The target is a DUF3127 domain-containing protein from Bacteroidota.

Target sequence: MFEITGVLKLKKDEQKVSDTFKKREFVLTDNSSNYPQHILFQLTNDRCSRLDEFNPGDGMKVSFFIRGREWQSKEGQIRYFTSLDAWKVERAGEKTSGSDNSSSKAETQTADSLPADEHDDLPF

Starting design, a 72-residue minibinder: GSLREEIIELAERIAEIAEEYAEKHEAFEYIREIAEDIRKAAKKDGDEHLEYYKNYIESLFDILLELIEENQ

The two are predicted to dock like this:
Amino acid sequence: MFEITGVLKLKKDEQKVSDTFKKREFVLTDNSSNYPQHILFQLTNDRCSRLDEFNPGDGMKVSFFIRGREWQSKEGQIRYFTSLDAWKVERAGEKTSGSDNSSSKAETQTADSLPADEHDDLPF
Amino acid sequence: GSLREEIIELAERIAEIAEEYAEKHEAFEYIREIAEDIRKAAKKDGDEHLEYYKNYIESLFDILLELIEENQ
């Protein structure tokens, strides 16, 4: 089983997959190495509301399954899909959150020189 | 059996097994919940969603078996 601790970077809105099935994607930033990783996770159905308690910048521990599948087109092309399915999300560093976090917040503000930004959400 | 029936049957089996192991690790309860979600969705949703549910439930079964191995 897999767990990772990081900082919530982004919460997406719930997305309806069907009349009875919904999902919600979020991005966790893993700063455990010198090369931060921005990792996409998803929650489904009743678990989607668990993100309501978190805001970008919060420390978060994510427990997840790795789900992979092979897909073959009618033309015989084979593609592989991987998803990280969160089954549990928890606060991490909750006792220390809110102190000295202003330096991290300030850094994100100065890094907005790359806000290519809200343009990634094309309407289609 | 039809694809829809196969998905429902596998989801029911996963939920039953996960419930049996529920006290071994909390993740089994979440597997049971997802299996029930898929069972209900497969019963109600149109045919265009069945391939998605089939792939999901088959992967969930593999995850269940691995989790059982880890929590003998």

The site lies mostly on the target's strands, where aromatic Phe21, Phe65 and Trp87 sit among basic Arg47, Arg67, Arg69 and Lys88, with a polar patch at Ser18 and Thr20. The binder meets it with its second and third helices and adjoining loops. All structures and effects described here come from computational prediction, not measurement. Each trial modifies the best design so far, called the incumbent.

## Trial 1: Position 33

Where glutamate 33 is changed to aspartate, the binder's predicted affinity is preserved. This second-helix residue forms a salt bridge with target Arg47, and the shorter acid still reaches it, although binder Asp37 loses its own bridge to that arginine. The starting design remains the incumbent.

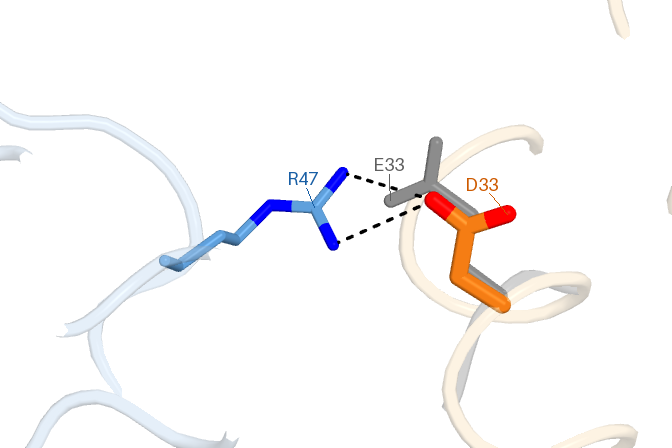
Glutamate 33 to aspartate beside target Arg47, with the old side chain gray, the new one orange and target residues blue. These views use one predicted model apiece and draw its polar contacts as dashes; the text goes by what most predictions agree on, which may be fewer bonds.

## Trial 2: Position 56

The tyrosine 56 to histidine variant's modelled binding parallels the incumbent's. Both rings lie against target Phe21 and Arg67 from the third helix, so the smaller one appears sufficient. The substitution is not kept.

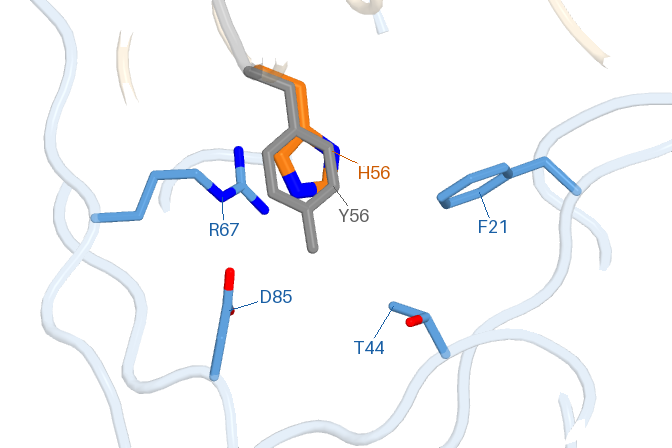
Tyrosine 56 to histidine among target Phe21, Thr44, Arg67 and Asp85.

## Trial 3: Positions 33 and 55

Changing glutamate 33 to isoleucine and asparagine 55 to histidine decreases the binder's predicted affinity. Isoleucine gives up the salt bridge to target Arg47. On the third helix, Asn55 touches only target Arg69, whereas histidine spans Arg67 to Arg69 and hydrogen bonds to the backbone of Gly68 and Arg69. Despite these new contacts the pair is dropped, and neither substitution can be blamed alone.

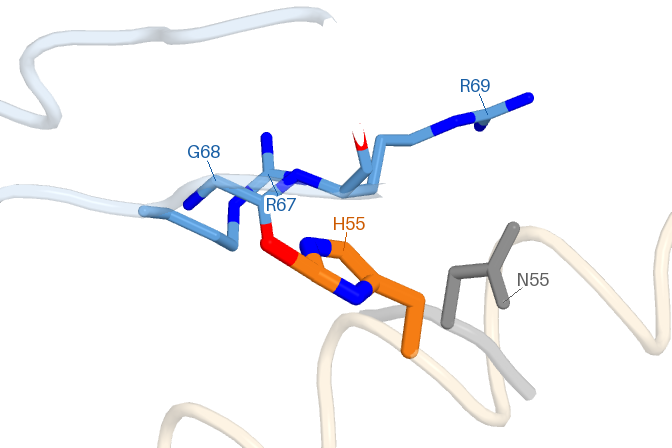
Asparagine 55 to histidine beside target Arg67, Gly68 and Arg69.

## Trial 4: Position 49

Where histidine 49 is changed to phenylalanine, computed affinity holds steady. Either ring rests on target Ser18 from the third helix, suggesting that this contact does not need histidine's polar nitrogens. The incumbent stands.

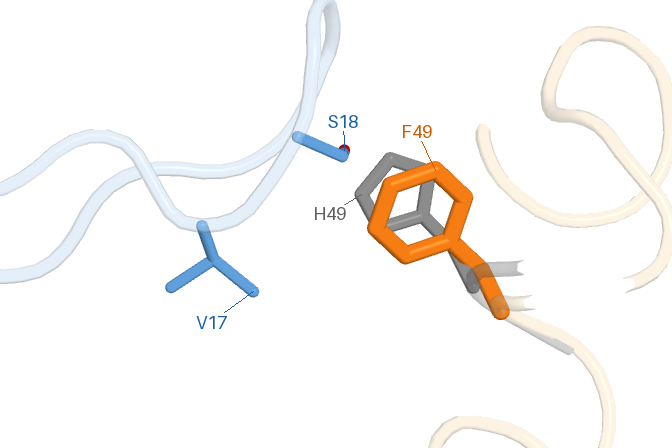
Histidine 49 to phenylalanine near target Val17 and Ser18.

## Trial 5: Position 31

The isoleucine 31 to glycine variant underperforms the incumbent in predicted binding. Glycine loses the contact with target Phe65, and binder Leu67 leaves target Met1, though binder Asn55 and Tyr56 gain hydrogen bonds. Lost nonpolar packing or a less stable second helix could account for the decline. Isoleucine stays.

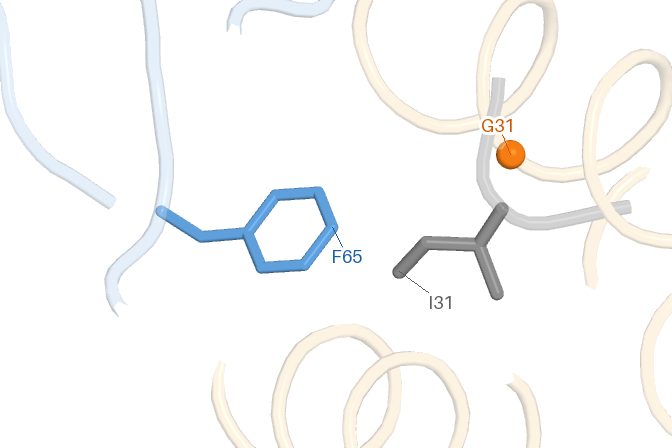
Isoleucine 31 to glycine beside target Phe65.

## Trial 6: Positions 26 and 30

Changing glutamate 26 to tyrosine and tyrosine 30 to phenylalanine sharply decreases predicted affinity. Both new rings, on the second helix, touch target Trp87 and Lys88, but position 26 trades its salt bridge with Lys88 for a hydrogen bond, and binder His25 loses contact with Trp87. The missing charge pair is a plausible cause, though removal of the Tyr30 hydroxyl may also matter. Both are discarded.

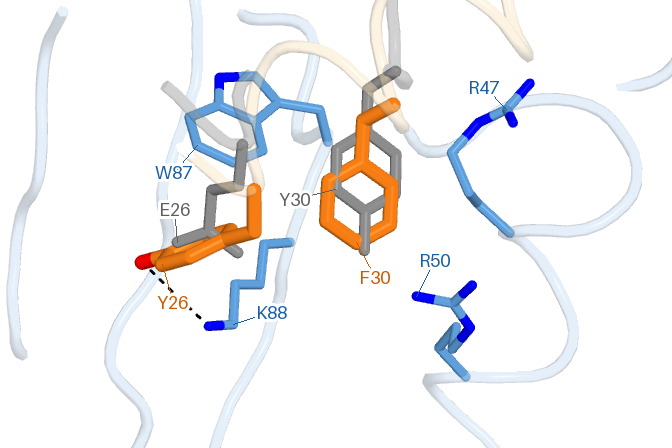
Glutamate 26 to tyrosine and tyrosine 30 to phenylalanine, with target Arg47, Arg50, Trp87 and Lys88.

## Trial 7: Position 33

Where glutamate 33 is changed to glutamine, modelled affinity is maintained. The neutral amide only grazes target Arg47, so this salt bridge seems dispensable, perhaps because binder Asp37 pairs with the same arginine. The incumbent is unchanged.

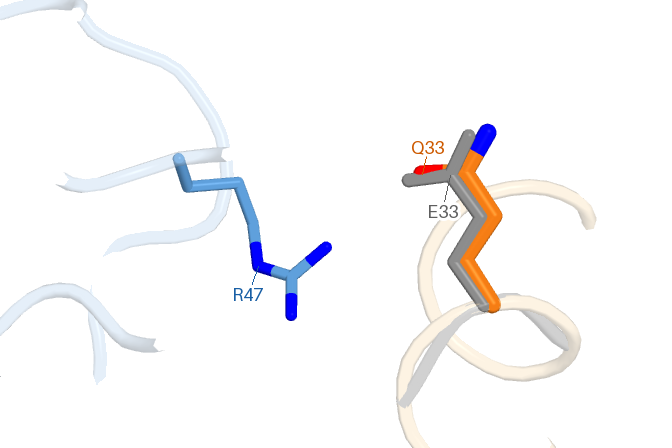
Glutamate 33 to glutamine beside target Arg47.

## Trial 8: Position 33

The glutamate 33 to arginine variant's predicted binding matches the incumbent's. Arginine brings a like charge near target Arg47 but forms a salt bridge with target Asp46, and the two effects may offset each other. The charge reversal is not adopted.

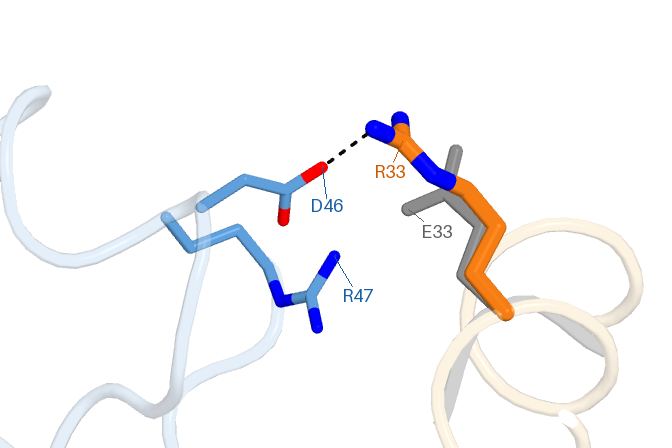
Glutamate 33 to arginine near target Asp46 and Arg47.

## Trial 9: Positions 26 and 41

Changing glutamate 26 to arginine and alanine 41 to leucine greatly decreases predicted affinity. The binder can no longer be placed reliably, so there are no new contacts to interpret. Arginine could repel target Lys88, while leucine could crowd target Thr20 and Phe21, which the second-helix alanine just brushes. Either explanation is conjecture, and the pair is rejected.

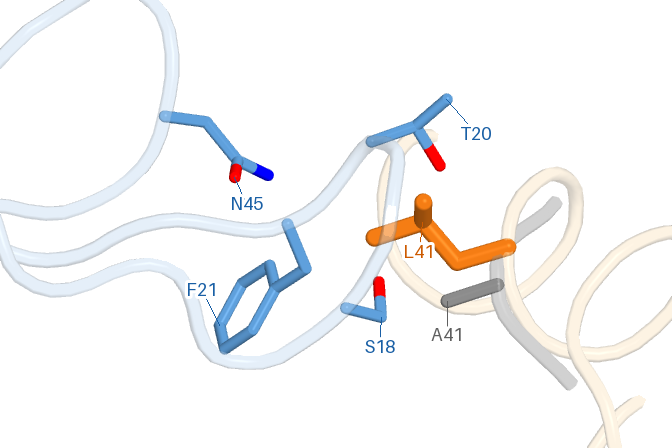
Alanine 41 to leucine with target Ser18, Thr20, Phe21 and Asn45.

## Trial 10: Position 55

Where asparagine 55 is changed to tyrosine, expected affinity stays level. The ring leans on target Arg69 as the amide does, and its extra bulk finds no new partner. Asparagine is retained.

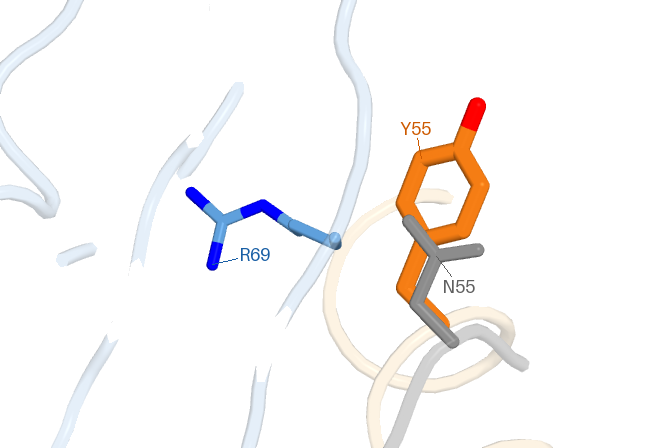
Asparagine 55 to tyrosine beside target Arg69.

## Trial 11: Positions 56 and 63

The variant with tyrosine 56 to lysine and isoleucine 63 to valine parallels the incumbent in computed binding. Lysine still lies against target Phe21 and Arg67 and adds a salt bridge to target Asp85, possibly offset by its proximity to the positive Arg67. Farther along the third helix, valine keeps contact with target Phe65 and also touches target Met1. Neither is carried forward.

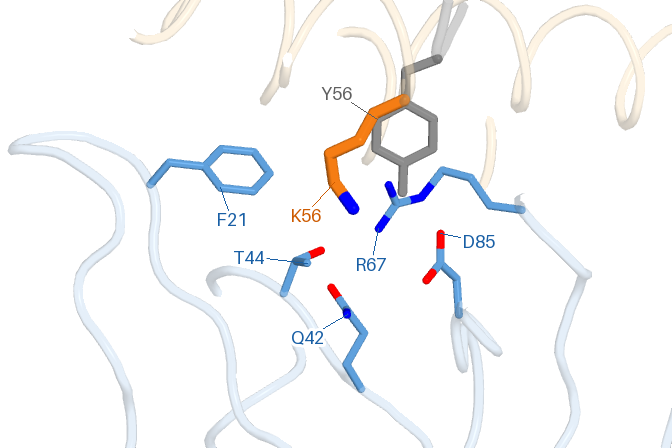
Tyrosine 56 to lysine among target Phe21, Gln42, Thr44, Arg67 and Asp85.

## Trial 12: Position 53

Changing tyrosine 53 to phenylalanine increases the binder's predicted affinity. This third-helix ring loses its hydrogen bond to target Ser18 and now rests against both Ser18 and Phe21. Binder Asp37 and Ile38 also reach target Phe21, and binder Asp45 settles against Ser18, while binder Lys44 leaves target Thr20. Removing the hydroxyl may let the helices fit more closely around Phe21. This variant becomes the incumbent.

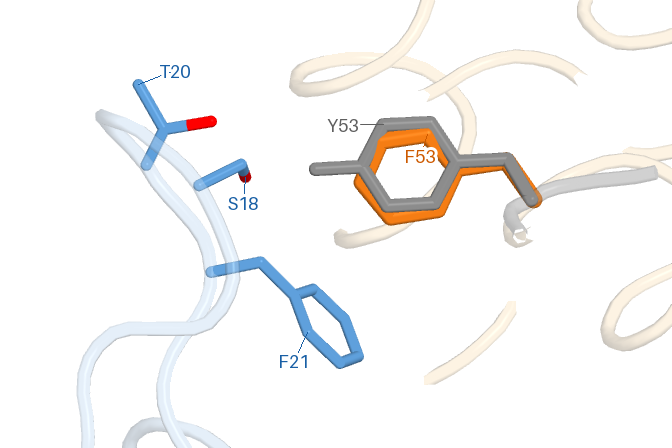
Tyrosine 53 to phenylalanine with target Ser18, Thr20 and Phe21.

## Trial 13: Position 26

Where glutamate 26 is changed to leucine, predicted affinity falls. Leucine still touches target Trp87 but loses both the packing and the salt bridge with target Lys88. This single substitution suggests that the acid matters, consistent with the paired substitutions in trials 6 and 9. Glutamate stays.

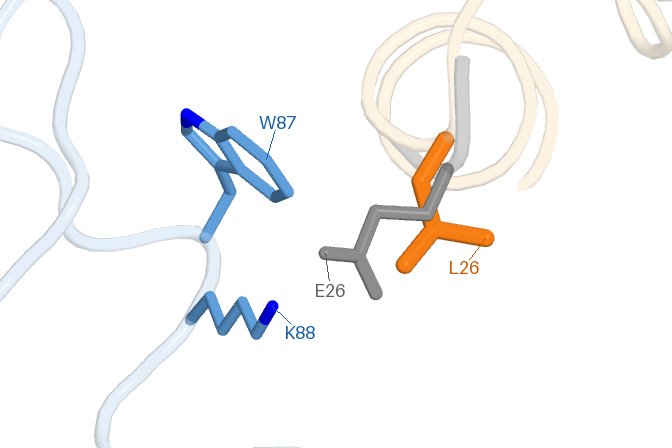
Glutamate 26 to leucine beside target Trp87 and Lys88.

## Trial 14: Position 30

The tyrosine 30 to tryptophan variant's modelled binding is on a par with the incumbent's. In the incumbent, tyrosine touches target Arg47, Phe65 and Trp87, and the larger indole exchanges Arg47 for Asp85. Binder Ala27 gains contact with Phe65 as binder Ile31 loses it. The packing seems merely redistributed, and the substitution is set aside.

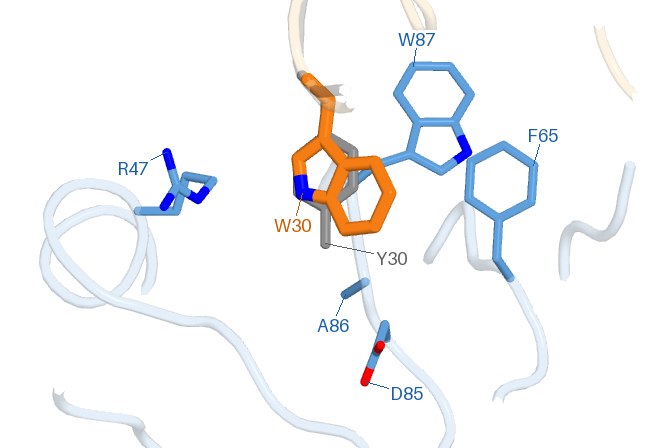
Tyrosine 30 to tryptophan among target Arg47, Phe65, Asp85 and Trp87.

## Trial 15: Position 53

Changing phenylalanine 53 to histidine decreases computed affinity. Histidine keeps contact with target Phe21 but not Ser18. Contacts that arrive with phenylalanine also disappear: binder Asp37 with Phe21, and the packing of binder Asp45 against Ser18. Since tyrosine also does less well, the position appears to prefer a wholly nonpolar ring. Phe53 remains.

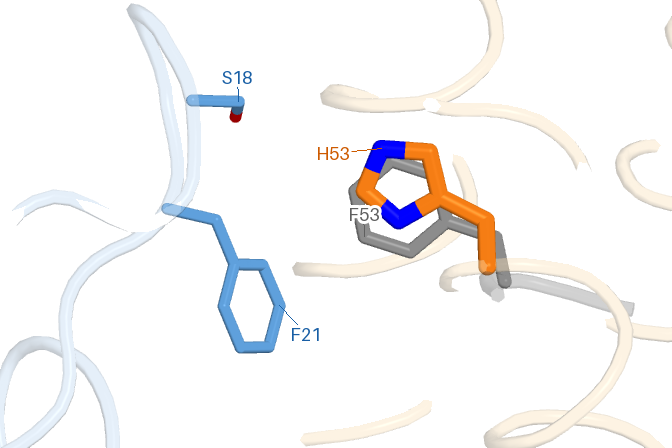
Phenylalanine 53 to histidine beside target Ser18 and Phe21.

## Trial 16: Positions 33 and 45

Where glutamate 33 is changed to serine and aspartate 45 to leucine, predicted affinity drops steeply. From the loop between the second and third helices, Asp45 hydrogen bonds to target Ser18 and Thr20, including the Thr20 backbone; leucine merely touches Ser18. Serine scarcely reaches target Arg47, and binder Asp37 loses its salt bridge there too. The tolerance of position 33 makes the loop substitution the likelier cause, but it is not tested alone. Both are dropped.

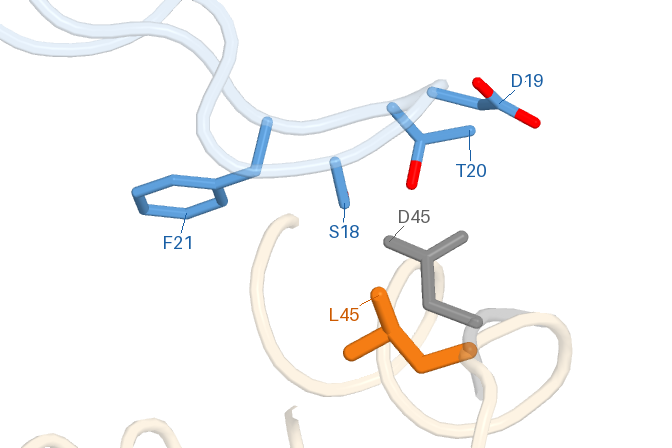
Aspartate 45 to leucine with target Ser18, Asp19, Thr20 and Phe21.

## Trial 17: Positions 25 and 59

The variant with histidine 25 to phenylalanine and serine 59 to glutamate is predicted to bind much like the incumbent. Phenylalanine, in the loop before the second helix, keeps the contacts with target Met1 and Trp87. On the third helix, glutamate adds a salt bridge to target Arg67, which serine only touches. The cost of desolvating those charges may cancel their attraction. The incumbent stands.

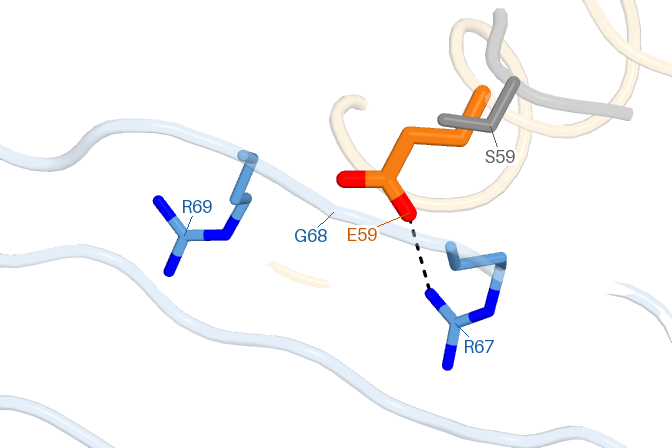
Serine 59 to glutamate near target Arg67, Gly68 and Arg69.

## Trial 18: Positions 30 and 63

Changing tyrosine 30 to tryptophan and isoleucine 63 to asparagine increases predicted affinity. Tryptophan again leaves target Arg47 to lie on Phe65, Asp85 and Trp87, while asparagine touches Phe65 as isoleucine does. Binder Lys44 regains target Thr20, binder Ile31 leaves Phe65, and binder Tyr56 loses a hydrogen bond to Asp85. Because tryptophan alone is neutral in trial 14, the gain seems to need Asn63, by itself or together with Trp30. The contacts do not show why. Both enter the incumbent.

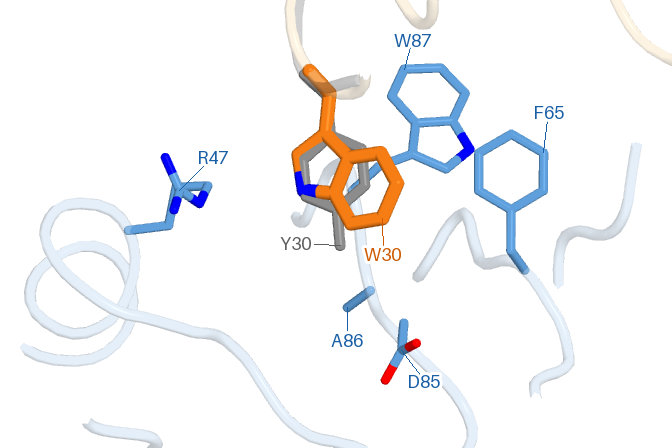
Tyrosine 30 to tryptophan with target Arg47, Phe65, Asp85, Ala86 and Trp87.

## Trial 19: Position 56

Where tyrosine 56 is changed to tryptophan, modelled affinity is preserved. The indole stays on target Phe21 and Arg67 and exchanges target Asp85 for Thr44, while binder Tyr52 loses target Val17 and Asp112. A larger ring brings no evident advantage, so tyrosine is kept.

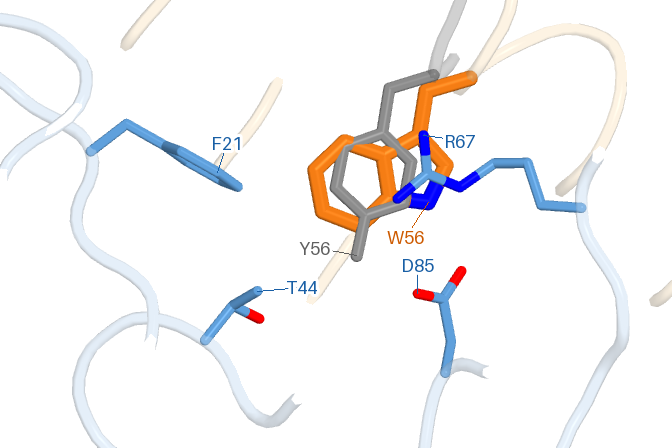
Tyrosine 56 to tryptophan among target Phe21, Thr44, Arg67 and Asp85.

## The resulting design

The best design comes from trial 18 and carries tyrosine 30 to tryptophan, tyrosine 53 to phenylalanine and isoleucine 63 to asparagine. It is predicted to bind far better than the starting design, with a confidently modelled interface.

Final sequence: GSLREEIIELAERIAEIAEEYAEKHEAFEWIREIAEDIRKAAKKDGDEHLEYFKNYIESLFDNLLELIEENQ

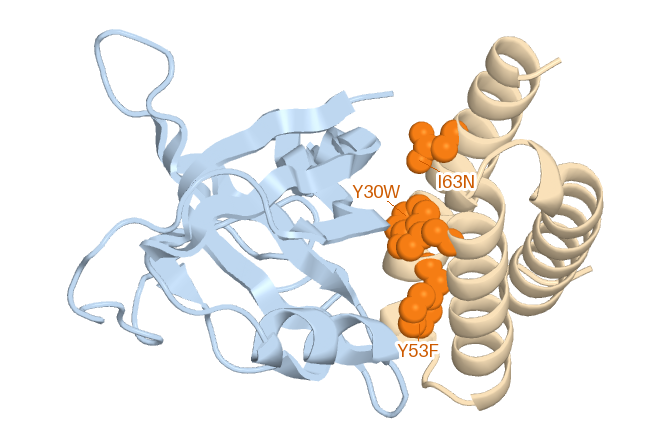
The whole final complex, with the target pale blue, the binder pale orange and the side chains that differ from the start as orange spheres.

## What the target wants

The predictions favor a binder that covers the target's aromatic residues and supplies a few well-placed acids. At target Phe21, they prefer phenylalanine at binder position 53 to tyrosine or histidine, with binder Asp37, Ile38, Tyr52 and Tyr56 completing the packing. Over target Phe65 and Trp87, they favor binder Trp30 combined with Asn63. The best-supported charge pair is binder Glu26 with target Lys88. On less direct evidence, binder Asp45 is worth keeping for its hydrogen bonds to target Ser18 and Thr20. Binder Asp37 engages target Asn45 and Arg47, but is never varied.

Binder position 33 accepts acidic, neutral polar or basic side chains, and positions 49, 55 and 56 tolerate the rings tried there singly, all without predicted gain. The predictions argue against removing the acid at 26, placing glycine at 31 or using a polar ring at 53. Leucine at 41 or 45 also warrants caution, although each appears only alongside another substitution.